# Fitting a helical minibinder to an SMP-LTD domain protein

How can a binder grip a surface that is partly exposed backbone and partly a mix of aromatic and charged side chains? This site on an SMP-LTD domain-containing protein from Mycobacteriaceae poses that problem. A strand runs into a glycine-rich loop, and beside them lies a helical stretch bearing phenylalanine, histidines and charges of both signs. Covering nonpolar groups is generally favorable, but any polar group that loses its water needs a new partner.

The binder has 86 residues and meets the site with two helices. All structures and outcomes here are computed, so experiments might tell a different story.

Target sequence: MAVQPQHEYMSYEEFGRRFFEVAVSEERVADAIGGIAGEAFDMGPIAQGPGGLAKVTARVQIKHPVVARTLGEEITFAIRIPLEIDMTLDLRIDRPRFMVFGEINLTATARAAHPLLLVIDVKTPRSSDIAIHVTSSSIRAELLRIVANVDGEIRRFIAHHVAGEINGADAKVIDIGTRIASAWTGV

Starting binder sequence: SNWTEEEIKEYKRLKKENREAEDIYYERWEEYEKAKKKLNKSGNGGDEDLKKEYEKKKKEMEKALKEWNEARYKYQDLEIELKAKE

A model of the two together, with the target as the first chain:
């Protein structure tokens, strides 16, 4: 009959890595930045075409983030944030309205920092991280040209807004020391 | 390209002015949205100072939008004219 220890011991370094992996879940990251999903907001109306006679309004709805974790030397996250964009074009004789869809693709890295912080380091959003998907099957060809002409402005606007929301998110930093002190004292 | 040196210089000037006006609009829009959120959180009627701040930021945002639209007209009209020469 073999006698085995009640527990399998590991190094403090291994314990730290395991703690980090357990603490930084896809759900926790999604929750940490999930506050960017909210009420729709409007951009414009912005002038388009000769003499500025056409007006474009984009109503943006940011949807809840989808997060995929990758374990490795660093714990990284691929973050996809779906977008719904309700476009209104005022062409004076016609006012077409249609939906376009898109996404923001960001990356984040879990980091340990002094004194005992867990930090979700999210890359600052840029317009290049935003894709807007418009197909000819979804709208008329002349409307496609109008959307293409304001695509850059819409992506820059969304990037500006989302960067502000992400930088203001409180849950990106977790003070582990405070959490441990609270847990050891109980209620 | 068949653009003269003077046309290239003017195009670059209008492009820069358009981008600067766009950036100002984004800044004023954010200030407006923050003031709007503060007013909405204060409930029905809210603080008179919050109402005053909201209206101030709204006017500043609308001014920035008008100025950006003016810069857009000038920039886009010149771009269309010059591209017809290519």
């Amino acid at each position: 009959m073999a006698v085995q220890p009640q527990h399998e011991y590991m190094s403090y370094e291994e314990f730290g890595r395991r703690f980090f992996e357990v603490a930084v879940s896809e759900e926790r990251v999604a929750d940490a930045i999930g506050g960017i999903a909210g009420e729709a907001f409007d951009m414009g109306p912005i002038a388009q075409g000769p003499g500025g006679l056409a007006k474009v309004t984009a109503r943006v709805q940011i949807k809840h983030p989808v997060v995929a974790r990758t374990l490795g030397e660093e714990i990284t996250f691929a973050i996809r944030i779906p977008l719904e964009i309700d476009m209104t074009l005022d062409l004076r004789i016609d006012r077409p309205r249609f939906m376009v869809f898109g996404e923001i693709n960001l990356t984040a890295t879990a980091r340990a920092a002094h004194p005992l912080l867990l930090v979700i380091d999210v890359k600052t959003p840029r317009s290049s991280d935003i894709a807007i998907h418009v197909t000819s099957s979804s709208i008329r060809a002349e409307l496609l040209r109008i959307v293409a002409n304001v695509d850059g402005e819409i992506r820059r606007f969304i990037a500006h807004h989302v960067a502000g929301e992400i930088n203001g998110a409180d849950a990106k930093v977790i003070d582990i020391g405070t959490r441990i002190a609270s847990a050891w004292t109980g209620v | 390209s068949n653009w003269t040196e003077e046309e290239i210089k003017e195009y670059k000037r209008l492009k820069k002015e358009n981008r600067e006006a766009e950036d100002i609009y984004y800044e004023r829009w954010e200030e407006y949205e923050k003031a709007k959120k503060k007013l909405n959180k204060s409930g029905n009627g809210g603080d008179e100072d919050l109402k005053k701040e909201y209206e101030k930021k709204k006017k500043e945002m609308e001014k920035a939008l008008k100025e950006w639209n003016e810069a857009r007209y000038k920039y886009q009209d010149l771009e269309i004219e010059l591209k017809a020469k290519e």

Each trial edits the current lead, the best design so far, and is compared with it.

## Trial 1

What happens when E22D shortens one glutamate on binder helix 1 and E30L makes another nonpolar?

Result: Predicted affinity is far lower, and the starting design remains the current lead. Before the edits, binder Glu22 forms a salt bridge with target Arg156, while binder Glu30 rests against target His160 and hydrogen-bonds to His161. The variant has no reliably modelled position on the target. Aspartate may be too short to keep the salt bridge, but the two edits cannot be separated here.

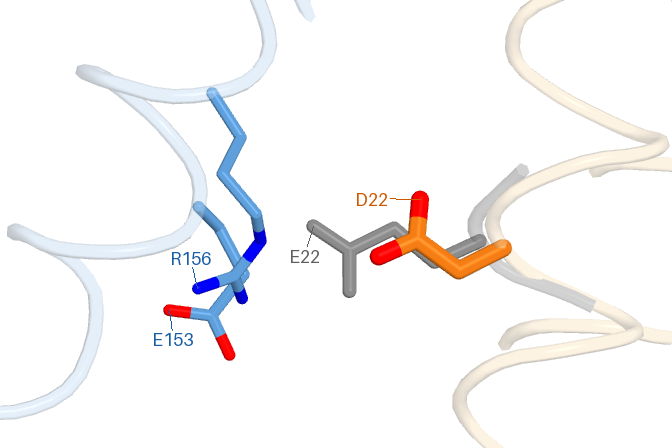
E22D is overlaid on the earlier design's pose near target Glu153 and Arg156, with the old side chain gray, the new one orange and target residues blue. Each close-up shows one of several predicted models, with close polar atoms joined by dashes; the text follows the consensus of the predictions, so the two can differ.

## Trial 2

How does the binder fare when R19M and E30F replace two charges with hydrophobic side chains?

Result: The pair gives much lower predicted affinity and is dropped. In the current lead, binder Arg19 lies against target Arg156 despite their like charges, and binder Glu30 meets target His160 and His161. The variant's placement is too uncertain to show what replaces these contacts, and either edit could be responsible.

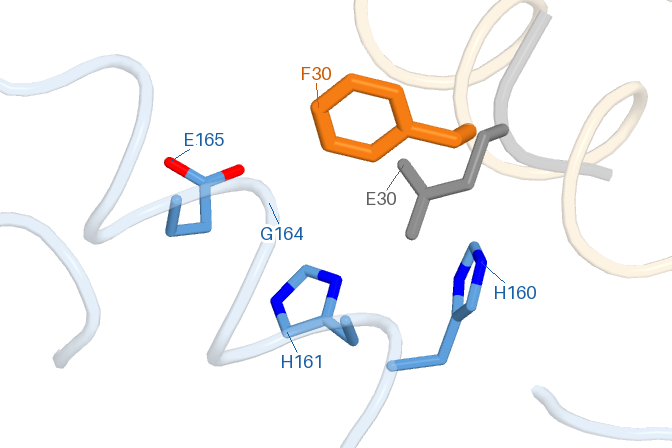
E30F is shown with target His160, His161, Gly164 and Glu165.

## Trial 3

What does Y73H, a smaller ring on binder helix 2, do?

Result: Predicted affinity is higher, and Y73H joins the current lead. Binder Tyr73 lies against Gly51 and Gly52 in the target loop. Histidine keeps the contact with Gly51 and adds a hydrogen bond to its backbone. Because glycine leaves its backbone open to close approach, a more compact side chain may fit better here, whether or not the new bond matters.

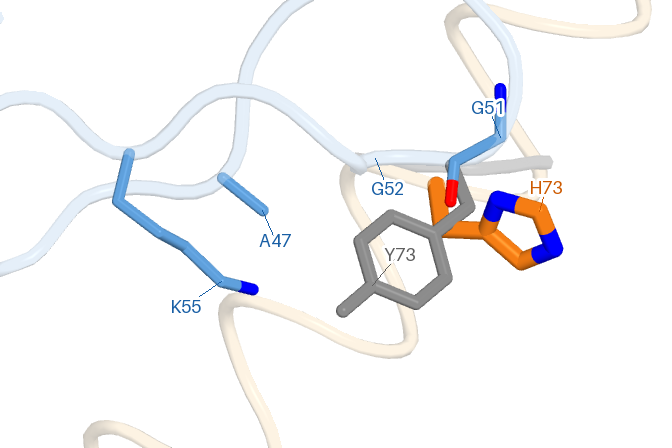
Y73H is shown with target Ala47, Gly51, Gly52 and Lys55.

## Trial 4

What follows when K37V removes a charge from helix 1 and L65N adds a polar group to helix 2?

Result: This variant is far lower in predicted affinity, so neither edit is kept. Binder Lys37 forms a salt bridge with target Glu165, whereas valine finds no lasting partner. Binder Leu65 covers target Gly44 and Pro45, while asparagine touches only Pro45 and hydrogen-bonds to its backbone.

The changes spread further. Binder Arg72 gains a hydrogen bond to the backbone of target Asn149, but binder Trp68 leaves target Met43. Binder Gln76 and Asp77 also lose their respective hydrogen bonds to target Gln48 and the Gly51 backbone. Together the edits appear to shift how helix 2 sits.

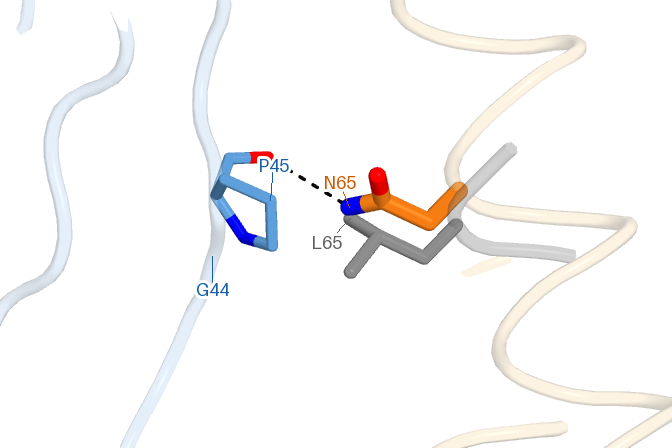
L65N is shown with target Gly44 and Pro45.

## Trial 5

What is the effect of R72L, which puts a helix-friendly hydrophobic residue in place of arginine?

Result: Predicted affinity falls sharply, and the arginine stays. Binder Arg72 leans on target Ile46, hydrogen-bonds to Gln48 and the Ala47 backbone, and forms a salt bridge with Glu153, linking the target's strand to its helix. No dependable complex emerges with leucine, probably because it can supply none of those polar interactions.

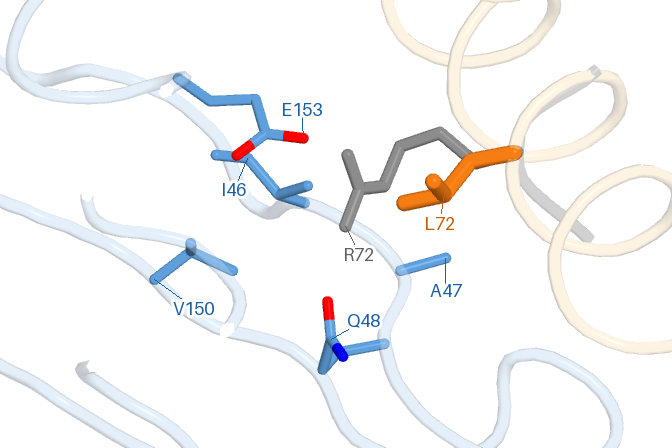
R72L is overlaid on the earlier pose with target Ile46, Ala47, Gln48, Val150 and Glu153.

## Trial 6

How does E30A, which trims a side chain to a methyl group, compare?

Result: Predicted affinity is about the same, and the current lead stands. Binder Glu30 contacts target His160 and His161 and hydrogen-bonds to the latter, while alanine only grazes His160. The glutamate's contacts seem to bring little net benefit, perhaps because water satisfies its carboxylate just as well.

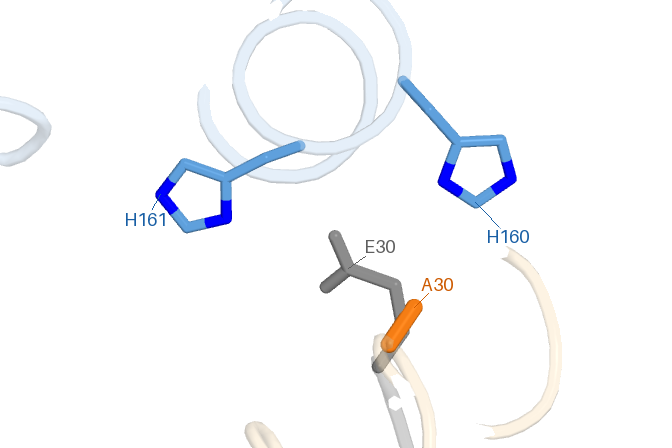
E30A is shown with target His160 and His161.

## Trial 7

What happens when N69W exchanges a small amide for a large ring system?

Result: The edit makes predicted affinity much lower and is discarded. Binder Asn69 nestles against target Ile46 and Ala47 and hydrogen-bonds to the backbone of Pro45 and Ala47. An amide can both donate and accept hydrogen bonds, which suits exposed backbone. The variant cannot be placed with confidence, plausibly because tryptophan is too bulky and cannot reproduce that pairing.

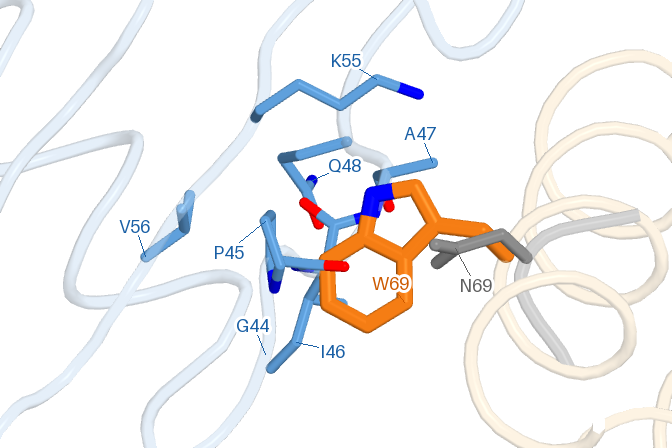
N69W is overlaid on the earlier pose near target Pro45, Ile46, Ala47 and their neighbors.

## Trial 8

R19K keeps the positive charge but changes the group carrying it. What is the outcome?

Result: Predicted affinity is far lower, so binder Arg19 is retained. It lies against target Arg156, whereas the lysine variant has no well-defined binding arrangement. Flat guanidinium groups can stack despite their like charges, an option that neither lysine nor the methionine of trial 2 has. That is a possible explanation, though the contacts alone do not account for so large a loss.

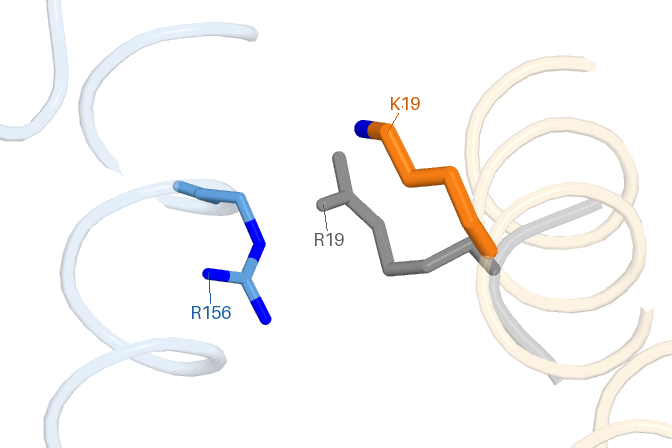
R19K is shown with target Arg156.

## Trial 9

How do Y26K and E33S, both on helix 1, affect the design?

Result: Together they give much lower predicted affinity, and both are set aside. Binder Tyr26 sits among target Met43, Arg156, Phe157 and His160 and hydrogen-bonds to the Glu153 backbone. Binder Glu33 merely brushes target Phe41. The new contacts are uncertain, but losing the ring and bringing a positive charge near target Arg156 seems the likelier cause.

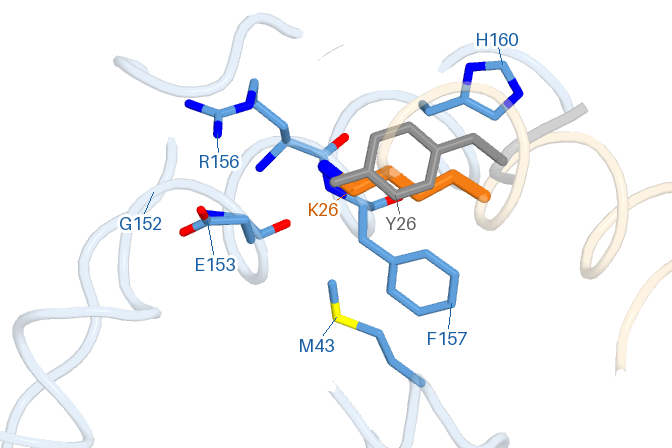
Y26K is overlaid on the earlier pose with target Met43, Glu153, Arg156, Phe157 and His160.

## Trial 10

What if Y25S and Y26S keep two hydroxyl groups but remove their rings?

Result: Predicted affinity drops steeply, leaving the current lead unchanged. Binder Tyr25 hydrogen-bonds to the backbone of target Gly44, and binder Tyr26 fills the space beside target Phe157. The double variant settles into no trustworthy arrangement. Serine is probably too short for either role, although each edit's share is unknown.

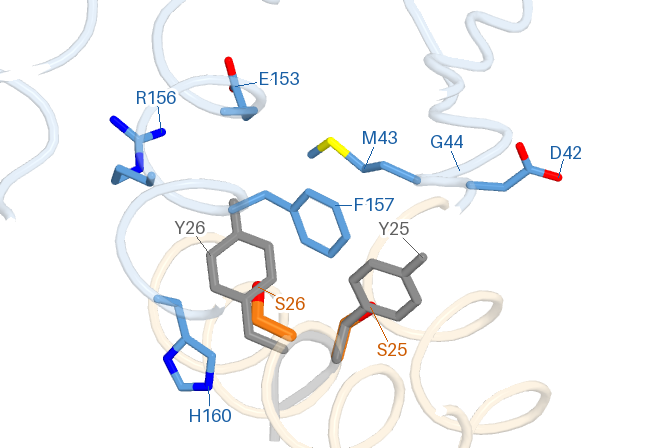
Y25S and Y26S are overlaid on the earlier pose near target Met43, Gly44, Arg156, Phe157 and His160.

## Trial 11

What does E30W, which installs the largest aromatic side chain, do?

Result: Predicted affinity is essentially unchanged, and the edit is not carried forward. Binder Trp30 still touches target His160 and His161 and extends to Gly164 and Glu165, but the hydrogen bond to His161 is gone. With alanine also neutral, this position appears to tolerate very different sizes without rewarding the extra contact.

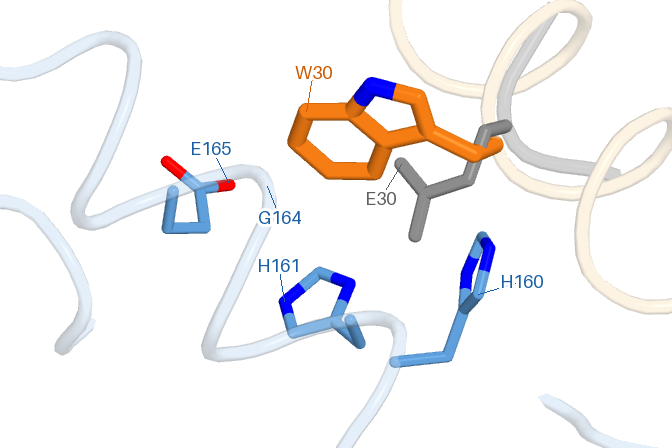
E30W is shown with target His160, His161, Gly164 and Glu165.

## Trial 12

How does helix 2 respond to two beta-branched residues, from L65I and N69V?

Result: Far lower predicted affinity rules out this pair. In the current lead, binder Leu65 covers target Gly44 and Pro45, and binder Asn69 hydrogen-bonds to the adjoining target backbone. The variant's contacts cannot be assigned reliably. Valine's side chain cannot form hydrogen bonds, and beta-branching tends to be less favorable in helices, so both effects may contribute.

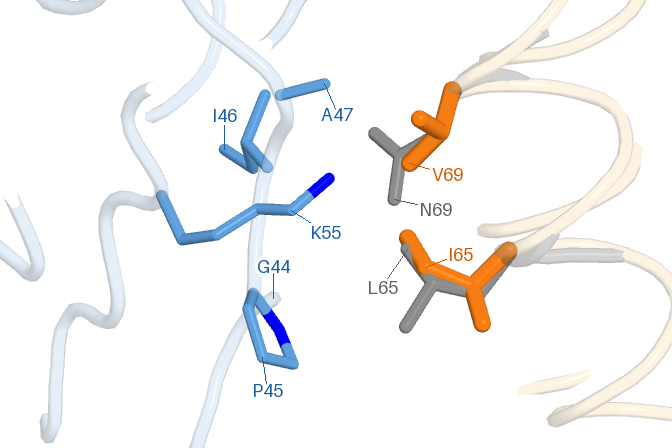
L65I and N69V are overlaid on the earlier pose with target Gly44, Pro45, Ile46, Ala47 and Lys55.

## Trial 13

What happens when E22N and W29R make helix 1 more positive?

Result: Predicted affinity is much lower, and neither edit is adopted. Binder Glu22 pairs with target Arg156, though it also lies near the like-charged Glu153. Binder Trp29 nests against target Phe41, Phe157 and His161 and hydrogen-bonds to the Asp42 backbone. No convincing complex is modelled for the variant, which may reflect the lost salt bridge, a charge entering an aromatic patch, or both.

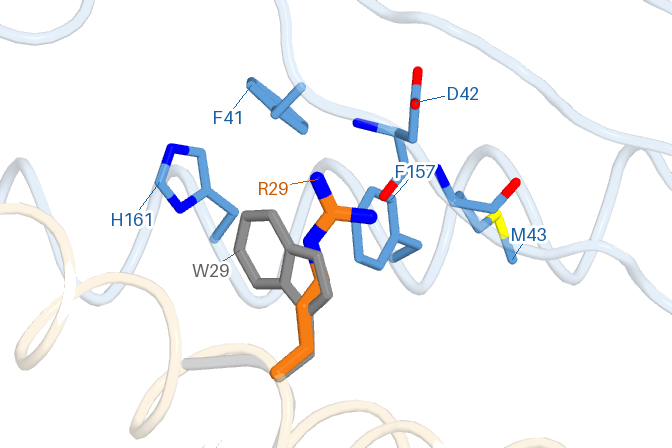
W29R is overlaid on the earlier pose with target Phe41, Asp42, Met43, Phe157 and His161.

## Trial 14

What comes of giving helix 2 more nonpolar surface with L65F and R72I?

Result: The current lead holds, as the variant's predicted affinity is far lower. The edits replace binder Leu65, beside target Gly44 and Pro45, and binder Arg72, with its polar links to target Ala47, Gln48 and Glu153. Where the new side chains sit is unresolved. Trial 5 suggests that losing the arginine could be enough, so the phenylalanine's own effect stays unknown.

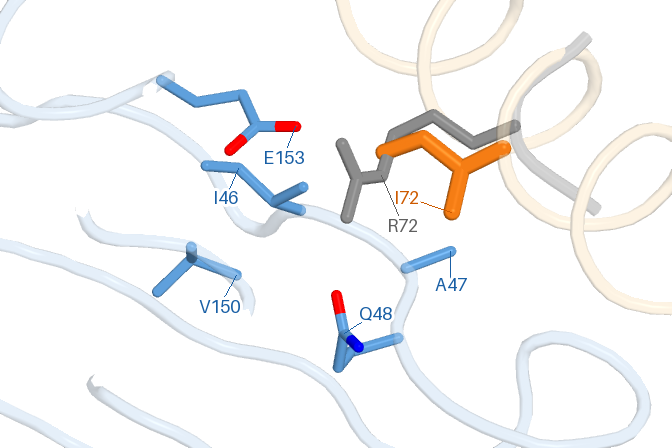
R72I is overlaid on the earlier pose with target Ile46, Ala47, Gln48, Val150 and Glu153.

## Trial 15

Y26F removes a hydroxyl, and E30S swaps a carboxylate for one. How does the pair fare?

Result: The pair has higher predicted affinity, and both edits enter the current lead. Binder Phe26 keeps its ring against target Arg156, Phe157 and His160. The tyrosine's hydrogen bond to the target Glu153 backbone disappears, and a backbone hydrogen bond with target His160 appears. Binder Ser30 hydrogen-bonds to target His160, in place of glutamate's bond to His161. The ring thus seems to be what matters at position 26, but neither edit can claim the gain alone.

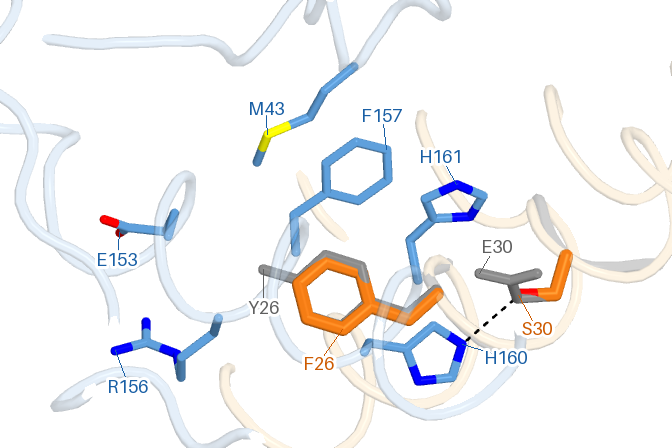
Y26F and E30S are shown with target Met43, Glu153, Arg156, Phe157, His160 and His161.

## Trial 16

What follows when E33F adds a ring to helix 1 and H73T removes one from helix 2?

Result: Predicted affinity is higher, and this variant becomes the current lead. Binder Glu33 only skims target Phe41, whereas phenylalanine rests against target His161. Binder His73, which by now touches target Gly51 without a hydrogen bond, gives way to a threonine that meets both Gly51 and Gly52. Elsewhere, binder Arg72 gains close contact with target Glu153, and binder Gln76 adds a hydrogen bond to the target Gly49 backbone. Added aromatic contact and a closer fit to the loop could each contribute.

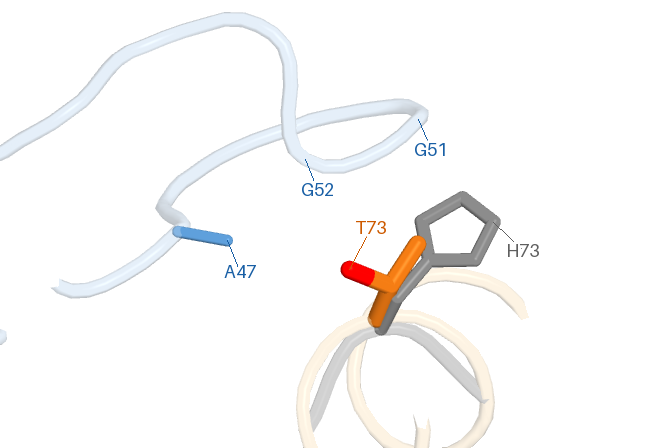
H73T is shown with target Ala47, Gly51 and Gly52.

## Trial 17

What is the effect of K37R, an exchange of one positive side chain for another?

Result: Predicted affinity stays about level, and lysine is kept. Either residue at binder position 37 forms the salt bridge with target Glu165, suggesting that charge matters more than shape here. Binder Trp68 loses contact with target Met43, and binder Arg72 sits less snugly against target Glu153, at no evident cost.

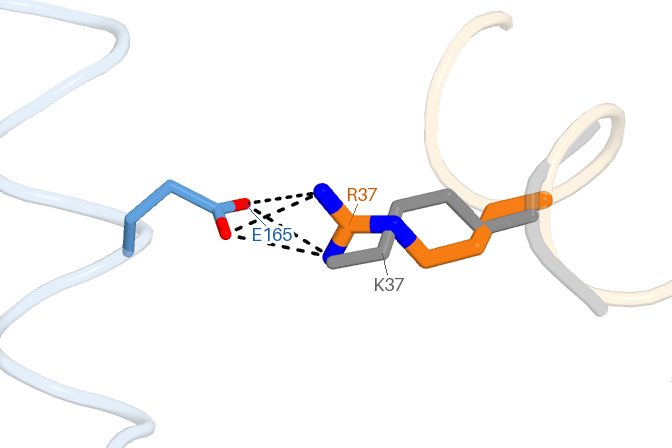
K37R is shown with target Glu165.

## What this target wants from a binder

The best design overall comes from trial 16. It carries Y26F, E30S, E33F and Y73T relative to the start, and its predicted affinity is far higher.

Final binder sequence: SNWTEEEIKEYKRLKKENREAEDIYFERWSEYFKAKKKLNKSGNGGDEDLKKEYEKKKKEMEKALKEWNEARTKYQDLEIELKAKE

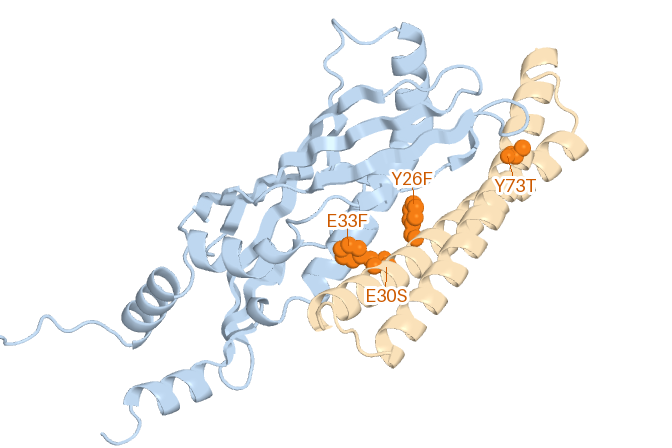
The whole final complex is shown with the target pale blue, the binder pale orange and side chains that differ from the start as orange spheres.

On binder helix 1, the predictions favor aromatic side chains facing the target's aromatic patch: Phe26 against target Phe157 and His160, Trp29 against target Phe41, Phe157 and His161, and Phe33 against target His161. Charged residues flank them, with binder Arg19 and Glu22 at target Arg156, and lysine or arginine at binder position 37 opposite target Glu165. Of these, only Arg19 is shown to matter by a single edit, and the case for the others rests on paired edits. Binder position 30 is permissive.

On binder helix 2, the predictions favor polar groups matched to the target's strand and loop. Binder Asn69 pairs with exposed backbone, and binder Arg72 connects that backbone to target Glu153. Binder Leu65 and Trp68 provide nonpolar cover, and a compact residue such as threonine at position 73 appears to suit the target's glycines.

The predictions argue against removing the rings from helix 1, putting hydrophobic residues at binder positions 69 or 72, and assuming that equal charge makes lysine a substitute for binder Arg19.